# Nanobody design against an XRE family transcriptional regulator

The site on this target, an XRE family transcriptional regulator from Gracilinema caldarium, poses a mixed chemical problem. Its helices present aromatic and aliphatic side chains next to charged ones, and its loops expose backbone groups. A binder has to cover the nonpolar surface without leaving buried polar groups unpaired. All structures and outcomes here are computed, and none has been tested experimentally.

Target sequence: MKYLQKKRNAKIPNMEQGIWLNYLLRTAGYSQKDIAEKAGVSRQMVQKVLYGLKTSRRIQTAIAEALGYKTWAEVLVIGRRVAA

Starting nanobody: QVQLVESGGGLVQAGDSLTLSCAASGRKGGILEMGWFRQHPGKEREFVASILWINSITYYADSVKGRFTISRDDVKNMVYLQMNSLKPEDTAVYYCAASRGVAIEFSPSSFQYWGQGTQVTVSS

In silico complex, binder last:
């Protein structure tokens, strides 16, 4: 089981999906900062997209490429699989 | 490189149970999903079951749901397929498979490593 830190904040939409997608990014050798630099945005904005709080085509494309998938739709499929 | 070796196949009667085992050895870094496919005579390999390595979430083909159980042993790097209430239509060569990523579809193309296969024959 992947270790999850204790929650100290209000519930965030897609919390488990964001946690697991971030883990998969790190396994592929990328941090949120790396994605932010590629997309020309803040790391906070990358985190919001990972957790479903914001939508950004630039960030979604960067995440999909980093994970080795063709589209954001594929990222969402695997995100639901790892979060279920 | 990853090597997968299946065992536990054989000839059984309808209604019997059988456990398949898959031993993984070699360089296994980055394996995120393992599972079982089967191939009926003259047909292509079809998905049976899989398990995600990072959180043990499992998936099953509709034809085996409720009868088959996939499980794993992280220490031994083993994956098991418990097959209960076997039917003649379960007769096939069963293959262990592994993927470096999380599969986006349950097809052979999503899995990069394969065992040699083990025959399961279920007689009436």
């Amino acid at each position: 089981m992947k270790y999850l830190q204790k929650k100290r904040n209000a519930k965030i939409p897609n919390m488990e999906q964001g946690i697991w997608l971030n883990y998969l990014l790190r396994t592929a050798g990328y941090s949120q900062k790396d994605i932010a630099e590629k997309a020309g945005v803040s790391r906070q904005m990358v985190q919001k997209v990972l957790y479903g709080l914001k939508t950004s085509r630039r960030i979604q494309t960067a995440i999909a490429e980093a994970l080795g998938y063709k589209t954001w739709a594929e990222v969402l499929v695997i995100g639901r699989r790892v979060a279920a | 490189q990853v090597q997968l070796v299946e065992s536990g196949g054989g000839l059984v009667q309808a209604g019997d149970s059988l456990t398949l085992s898959c031993a993984a050895s070699g360089r296994k870094g980055g394996i995120l999903e393992m599972g079982w496919f089967r191939q009926h005579p003259g047909k292509e390999r079809e998905f049976v079951a899989s398990i995600l390595w990072i959180n043990s979430i499992t998936y099953y083909a509709d034809s085996v749901k409720g009868r088959f159980t996939i499980s794993r042993d992280d220490v031994k790097n083993m994956v098991y397929l418990q097959m209960n209430s076997l039917k003649p239509e379960d007769t096939a060569v069963y293959y262990c498979a592994a993927s470096r990523g999380v599969a986006i579809e349950f097809s052979p193309s999503s899995f990069q490593y394969w065992g040699q296969g083990t025959q399961v024959t279920v007689s009436s």

Numbering runs sequentially along each chain and follows no antibody scheme.

In the starting design, binder E33 in CDR1 forms a salt bridge with target R81. In CDR2, L52 rests on target R81 and V82, and I54 on W20 and Y23. In CDR3, V102 lies against target L24, I78, R81 and V82, and I104 against Y69 and E74. Each trial changes the binder and is compared with the running best, initially this design.

## Trial 1: I54V and V102K

With I54V and V102K, predicted affinity falls sharply. The variant has no reliable placement, so its contacts are unknown. Valine shortens the side chain that covered target W20 and Y23, while lysine brings a charge to the largely nonpolar patch around target L24, I78 and V82. Either could be responsible.

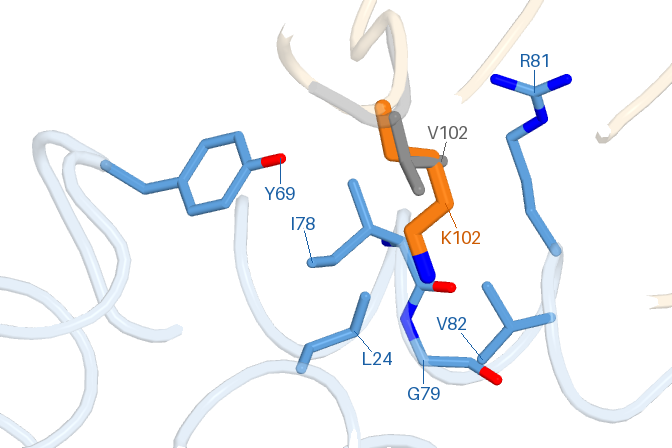
V102K is overlaid on the earlier pose near target L24, Y69, I78, R81 and V82, with the old side chain gray, the new one orange and target residues blue. Here and below, any dashes link polar atoms that lie close in one sampled model; the text goes by what most predictions agree on, which may be fewer bonds.

## Trial 2: A103D

A103D makes a much poorer predicted binder. The backbone of binder A103 hydrogen-bonds to target R81, and the variant cannot be positioned with confidence. Aspartate might seem a natural partner for arginine, but this position may have little room, and target E74 could repel the acid.

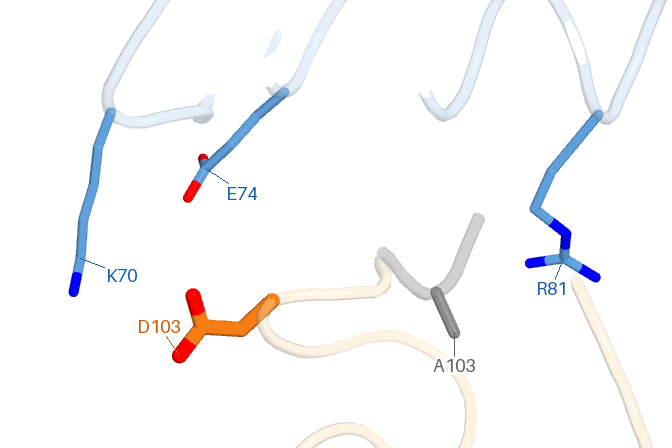
A103D is overlaid on the earlier pose beside target K70, E74 and R81.

## Trial 3: N55Y and I57W

Computed binding goes down with N55Y and I57W. Binder N55 touches target W20 and hydrogen-bonds to the V82 backbone, while I57 rests on target A84. The variant's pose is uncertain. Losing the asparagine amide or adding bulky rings to CDR2 could explain the decline.

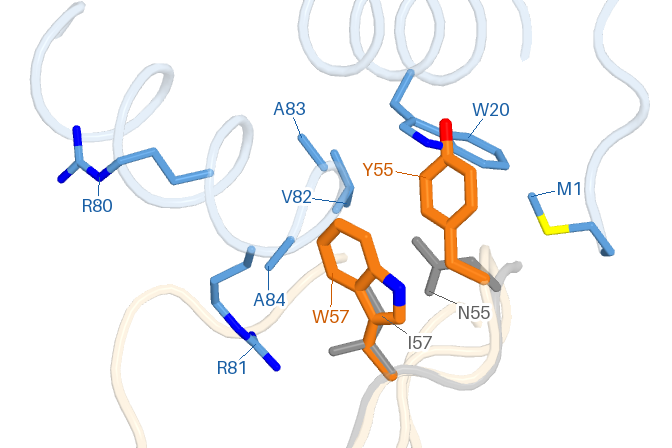
N55Y and I57W are overlaid on the earlier pose near target W20, R81, V82 and A84.

## Trial 4: L52V and I54L

The design carrying L52V and I54L is far less likely to bind, by the model. No dependable pose emerges. Both changes preserve nonpolar character, which suggests that shape matters: valine has less reach toward target R81 and V82, and leucine branches differently against W20 and Y23. Their effects cannot be separated.

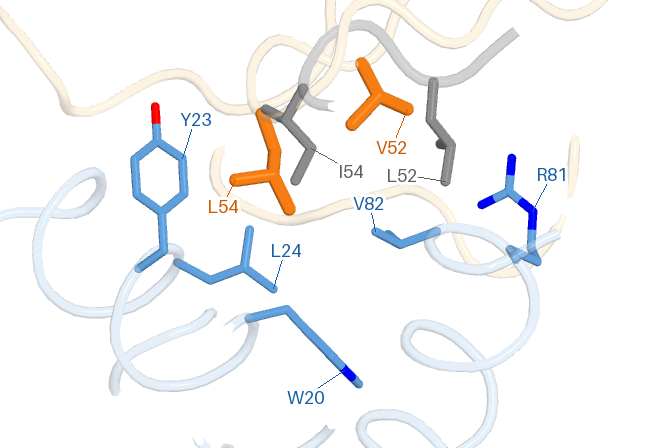
L52V and I54L are shown with target W20, Y23, L24, R81 and V82.

## Trial 5: L52E

Predicted affinity drops steeply with L52E. Leucine offers a hydrocarbon surface to target R81 and V82, and without it the model finds no clear binding arrangement. Glutamate probably pays a cost for shedding water here, and the arginine already has an acidic partner in binder E33.

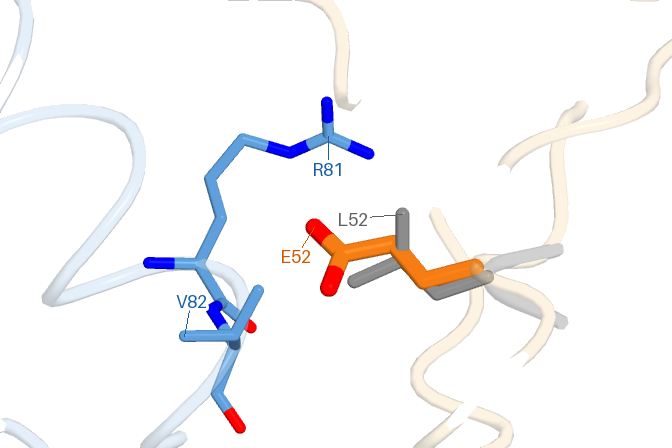
L52E is overlaid on the earlier pose next to target R81 and V82.

## Trial 6: L52I and F106P

Together, L52I and F106P give a poorer predicted binder. Both original residues lie against target R81, and the new contacts are unresolved. Isoleucine moves the branch point at position 52, while proline removes a ring and constrains the CDR3 backbone. Either might disturb the arginine's surroundings.

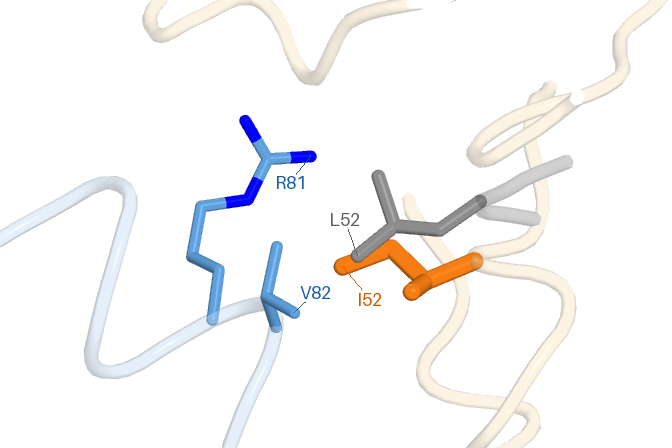
L52I is shown beside target R81 and V82.

## Trial 7: A103W

A103W sends computed binding far down. The model no longer settles on a pose. As with aspartate, a larger side chain may displace the binder backbone that hydrogen-bonds to target R81. The running best is still the starting design.

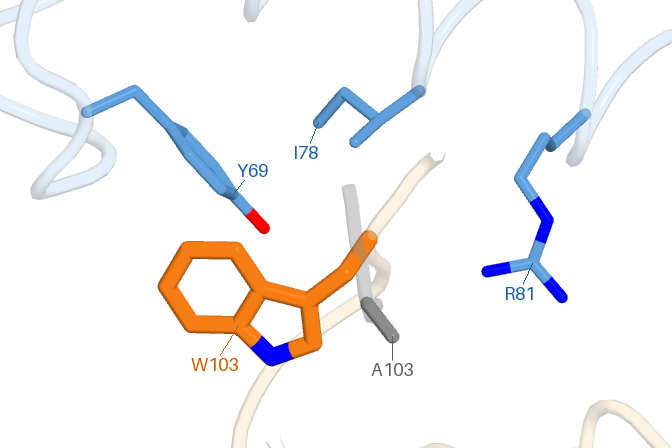
A103W is overlaid on the earlier pose among target Y69, I78 and R81.

## Trial 8: G101K

With G101K, predicted affinity rises sharply. Glycine only grazes target Y69, whereas lysine lies along G68 and Y69 and hydrogen-bonds to the G68 backbone. Its hydrocarbon stem and polar tip appear well matched to an aromatic ring beside an exposed loop.

Elsewhere, binder L32 gains contact with target Y23, L24 and T27, while binder L52 loses target V82 and binder N55 loses W20. Part of the benefit may therefore come from the nanobody seating differently. This variant becomes the running best.

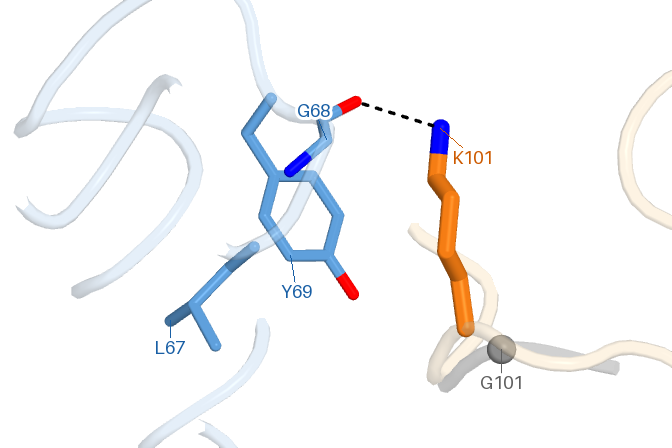
G101K is shown with target L67, G68 and Y69.

## Trial 9: E33L and Y59R

Combining E33L with Y59R yields a much poorer predicted binder. Its placement is unreliable. Leucine cannot keep the salt bridge to target R81, and arginine puts a like charge where tyrosine lay against that residue. Both plausibly make R81 harder to accommodate.

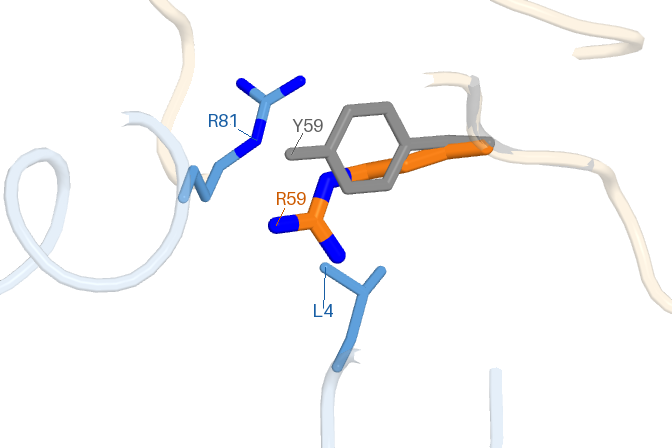
Y59R is overlaid on the earlier pose near target L4 and R81.

## Trial 10: Y59Q

Y59Q makes the design more likely to bind, by the model. Tyrosine rested on target R81, but glutamine holds no persistent contact in this structure, and binder V102 also loses touch with R81. These contacts do not explain the gain, although a slimmer neutral side chain might ease crowding. Y59Q joins G101K in the running best.

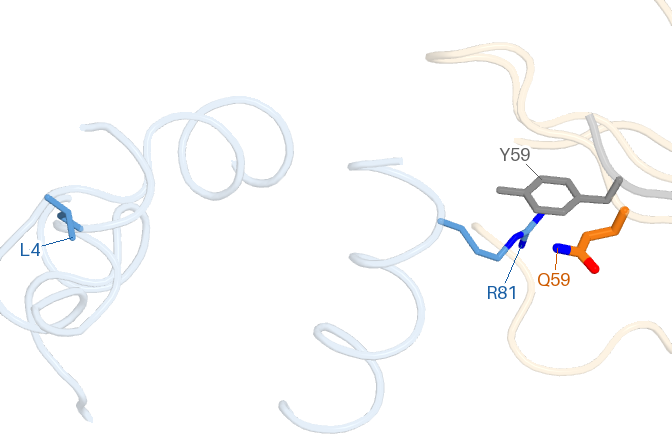
Y59Q is shown with target L4 and R81.

## Trial 11: V102L

Computed binding goes down with V102L. Leucine keeps the backbone hydrogen bond to target Y69 and the contact with I78, but loses V82. Binder I104 picks up target V77, while binder N55 gives up a hydrogen bond to the R81 backbone. These shifts offer no clear cause, though the position may prefer a side chain that branches close to the backbone, as valine does.

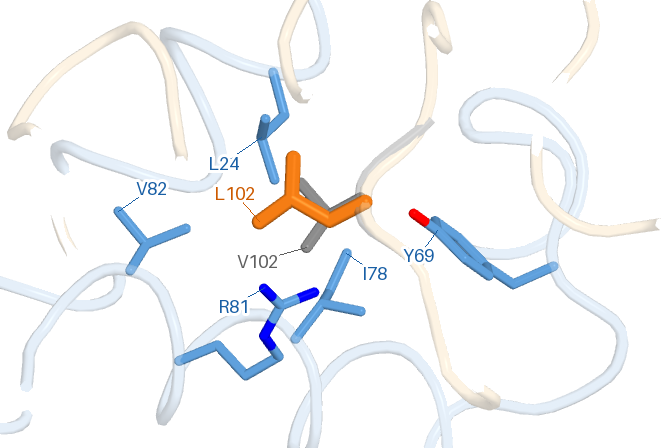
V102L is shown among target L24, Y69, I78, R81 and V82.

## Trial 12: E33Y

E33Y causes a large fall in predicted affinity. The salt bridge partner of target R81 is gone, and no trustworthy pose remains. Since this change stands alone, it ties the loss to binder position 33, probably through the missing charge and perhaps the added bulk.

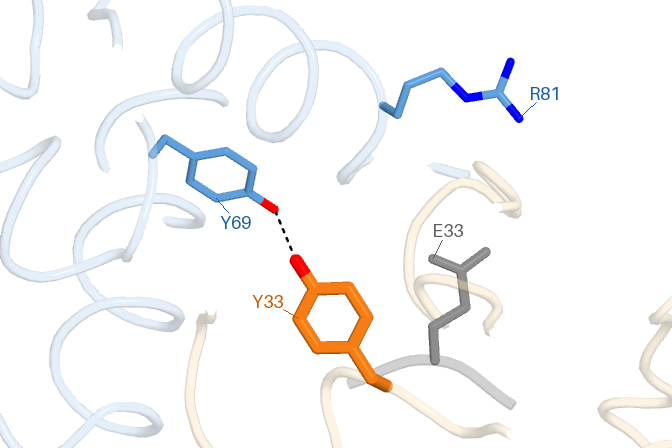
E33Y is shown with target Y69 and R81.

## Trial 13: N55F

With N55F, the nanobody is far less likely to bind, by the model. Asparagine hydrogen-bonds to the backbone of target R81 and V82, whereas phenylalanine simply lies against W20 and V82. Binder I104 gains target V77, but binder L32, I54 and I57 lose Y23, V82 and A84, respectively. The ring seems a poor trade for an amide that pairs with exposed backbone, consistent with the earlier tyrosine variant.

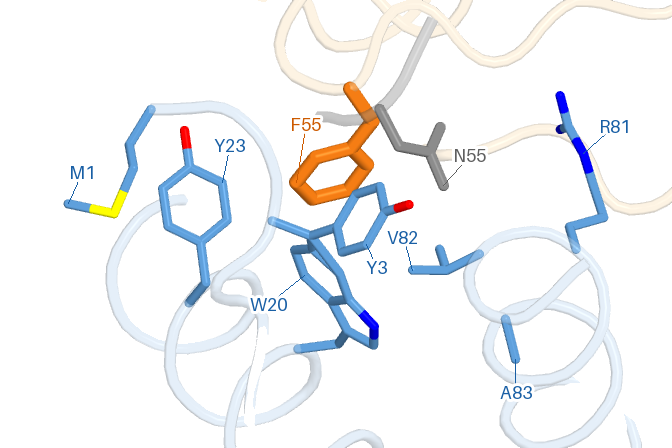
N55F is shown near target W20, Y23, R81 and V82.

## Trial 14: V102I and F106L

Predicted affinity rises with V102I and F106L. Isoleucine keeps the backbone hydrogen bond to target Y69 and the contact with I78, and reaches L24 in place of V82. Leucine at 106 rests on target R81, as phenylalanine did.

Binder S50 now hydrogen-bonds to target R81, and binder I54 shifts from V82 to M15 and W20. Binder N55 loses its bond to the R81 backbone, and K101 no longer lies against G68. Isoleucine may help by adding reach while retaining valine's branching, but neither change is tested alone. Both enter the running best.

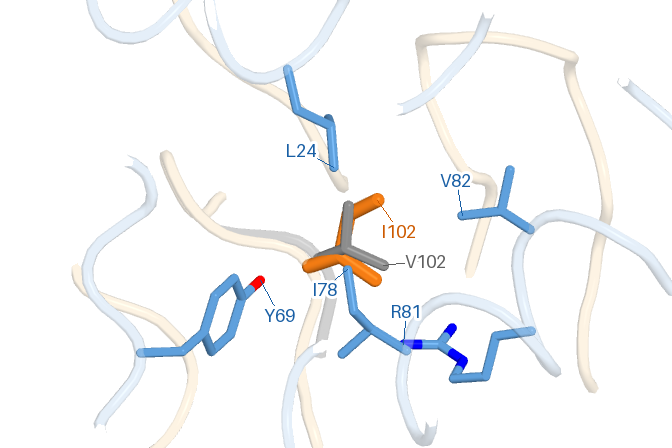
V102I is shown near target L24, Y69, I78, R81 and V82, with the old binder overlaid on the new pose.

## Trial 15: L52R

L52R gives a much poorer predicted binder. Where leucine met target R81 and V82, the variant has no well-defined interface. Repulsion from R81 is plausible, but glutamate also fares badly here, which points to a need for a well-fitting nonpolar side chain.

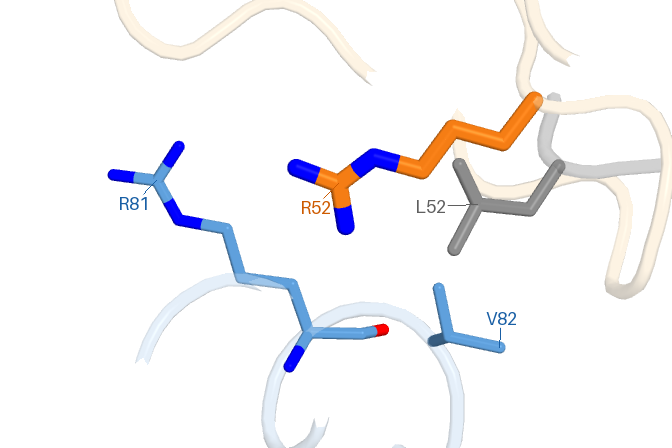
L52R is shown beside target R81 and V82.

## Trial 16: N55H and I102K

Computed binding drops heavily with N55H and I102K. In the running best, binder N55 touches target I12, pairs with it backbone to backbone, and hydrogen-bonds to the V82 backbone. The variant cannot be placed reliably. Histidine may fit that space poorly, and lysine again puts a charge near target L24 and I78, but neither can be blamed alone.

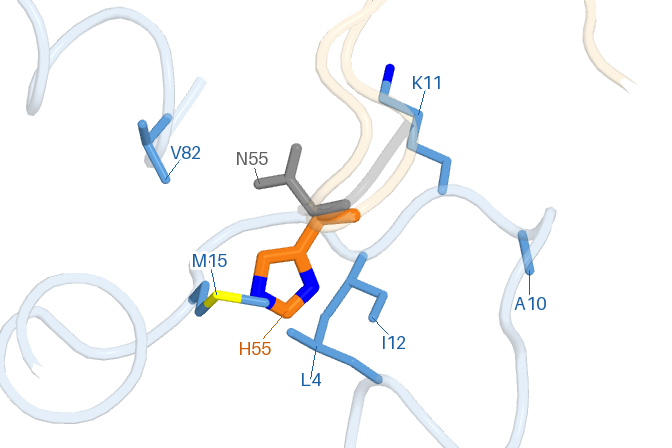
N55H is overlaid on the earlier pose near target K11, I12, M15 and V82.

## The final design

The best design overall comes from trial 14 and carries Y59Q, G101K, V102I and F106L. It is a much better predicted binder than the start, and its interface is modelled with confidence.

Final nanobody: QVQLVESGGGLVQAGDSLTLSCAASGRKGGILEMGWFRQHPGKEREFVASILWINSITQYADSVKGRFTISRDDVKNMVYLQMNSLKPEDTAVYYCAASRKIAIELSPSSFQYWGQGTQVTVSS

In this structure, binder Q59 does hydrogen-bond to target R81. Binder N55, S56, I57 and framework R72 also engage the target loop running from R8 to I12.

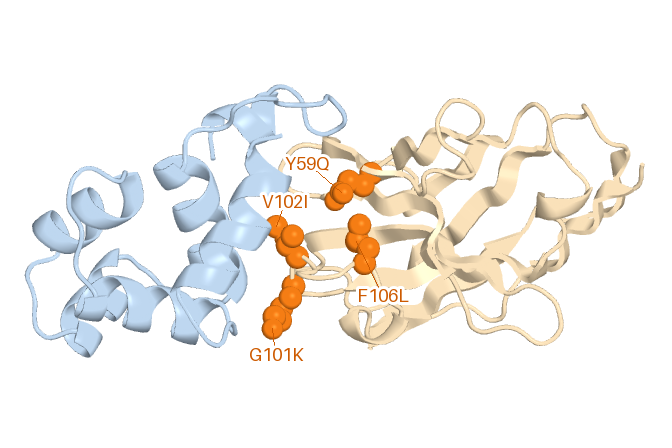
The final complex shows the target in pale blue and the binder in pale orange, with side chains that differ from the start as orange spheres.

## What the predictions favor

The predictions favor a binder organized around target R81. Binder E33 supplies the countercharge, S50, Q59 and the A103 backbone supply hydrogen bonds, and L52 and L106 provide nonpolar flanks.

On the target's hydrophobic helical surface, they favor aliphatic side chains of particular shapes: binder L32 on Y23, L24 and T27, I54 on M15, W20 and Y23, and I102 on L24 and I78. Binder I104 covers target Y69 and E74. Exposed target backbone suits polar side chains, with binder N55 at V82 and K101 at G68. That lysine brings the largest predicted gain.

The predictions argue against removing the acid at binder position 33, placing either charge at 52, enlarging A103, or using leucine at 102 or phenylalanine at 55. Lysine at 102, arginine at 59, other rings at 55 or 57, proline at 106 and reshaped aliphatic residues at 52 or 54 also look unfavorable, though each is tested only alongside another change.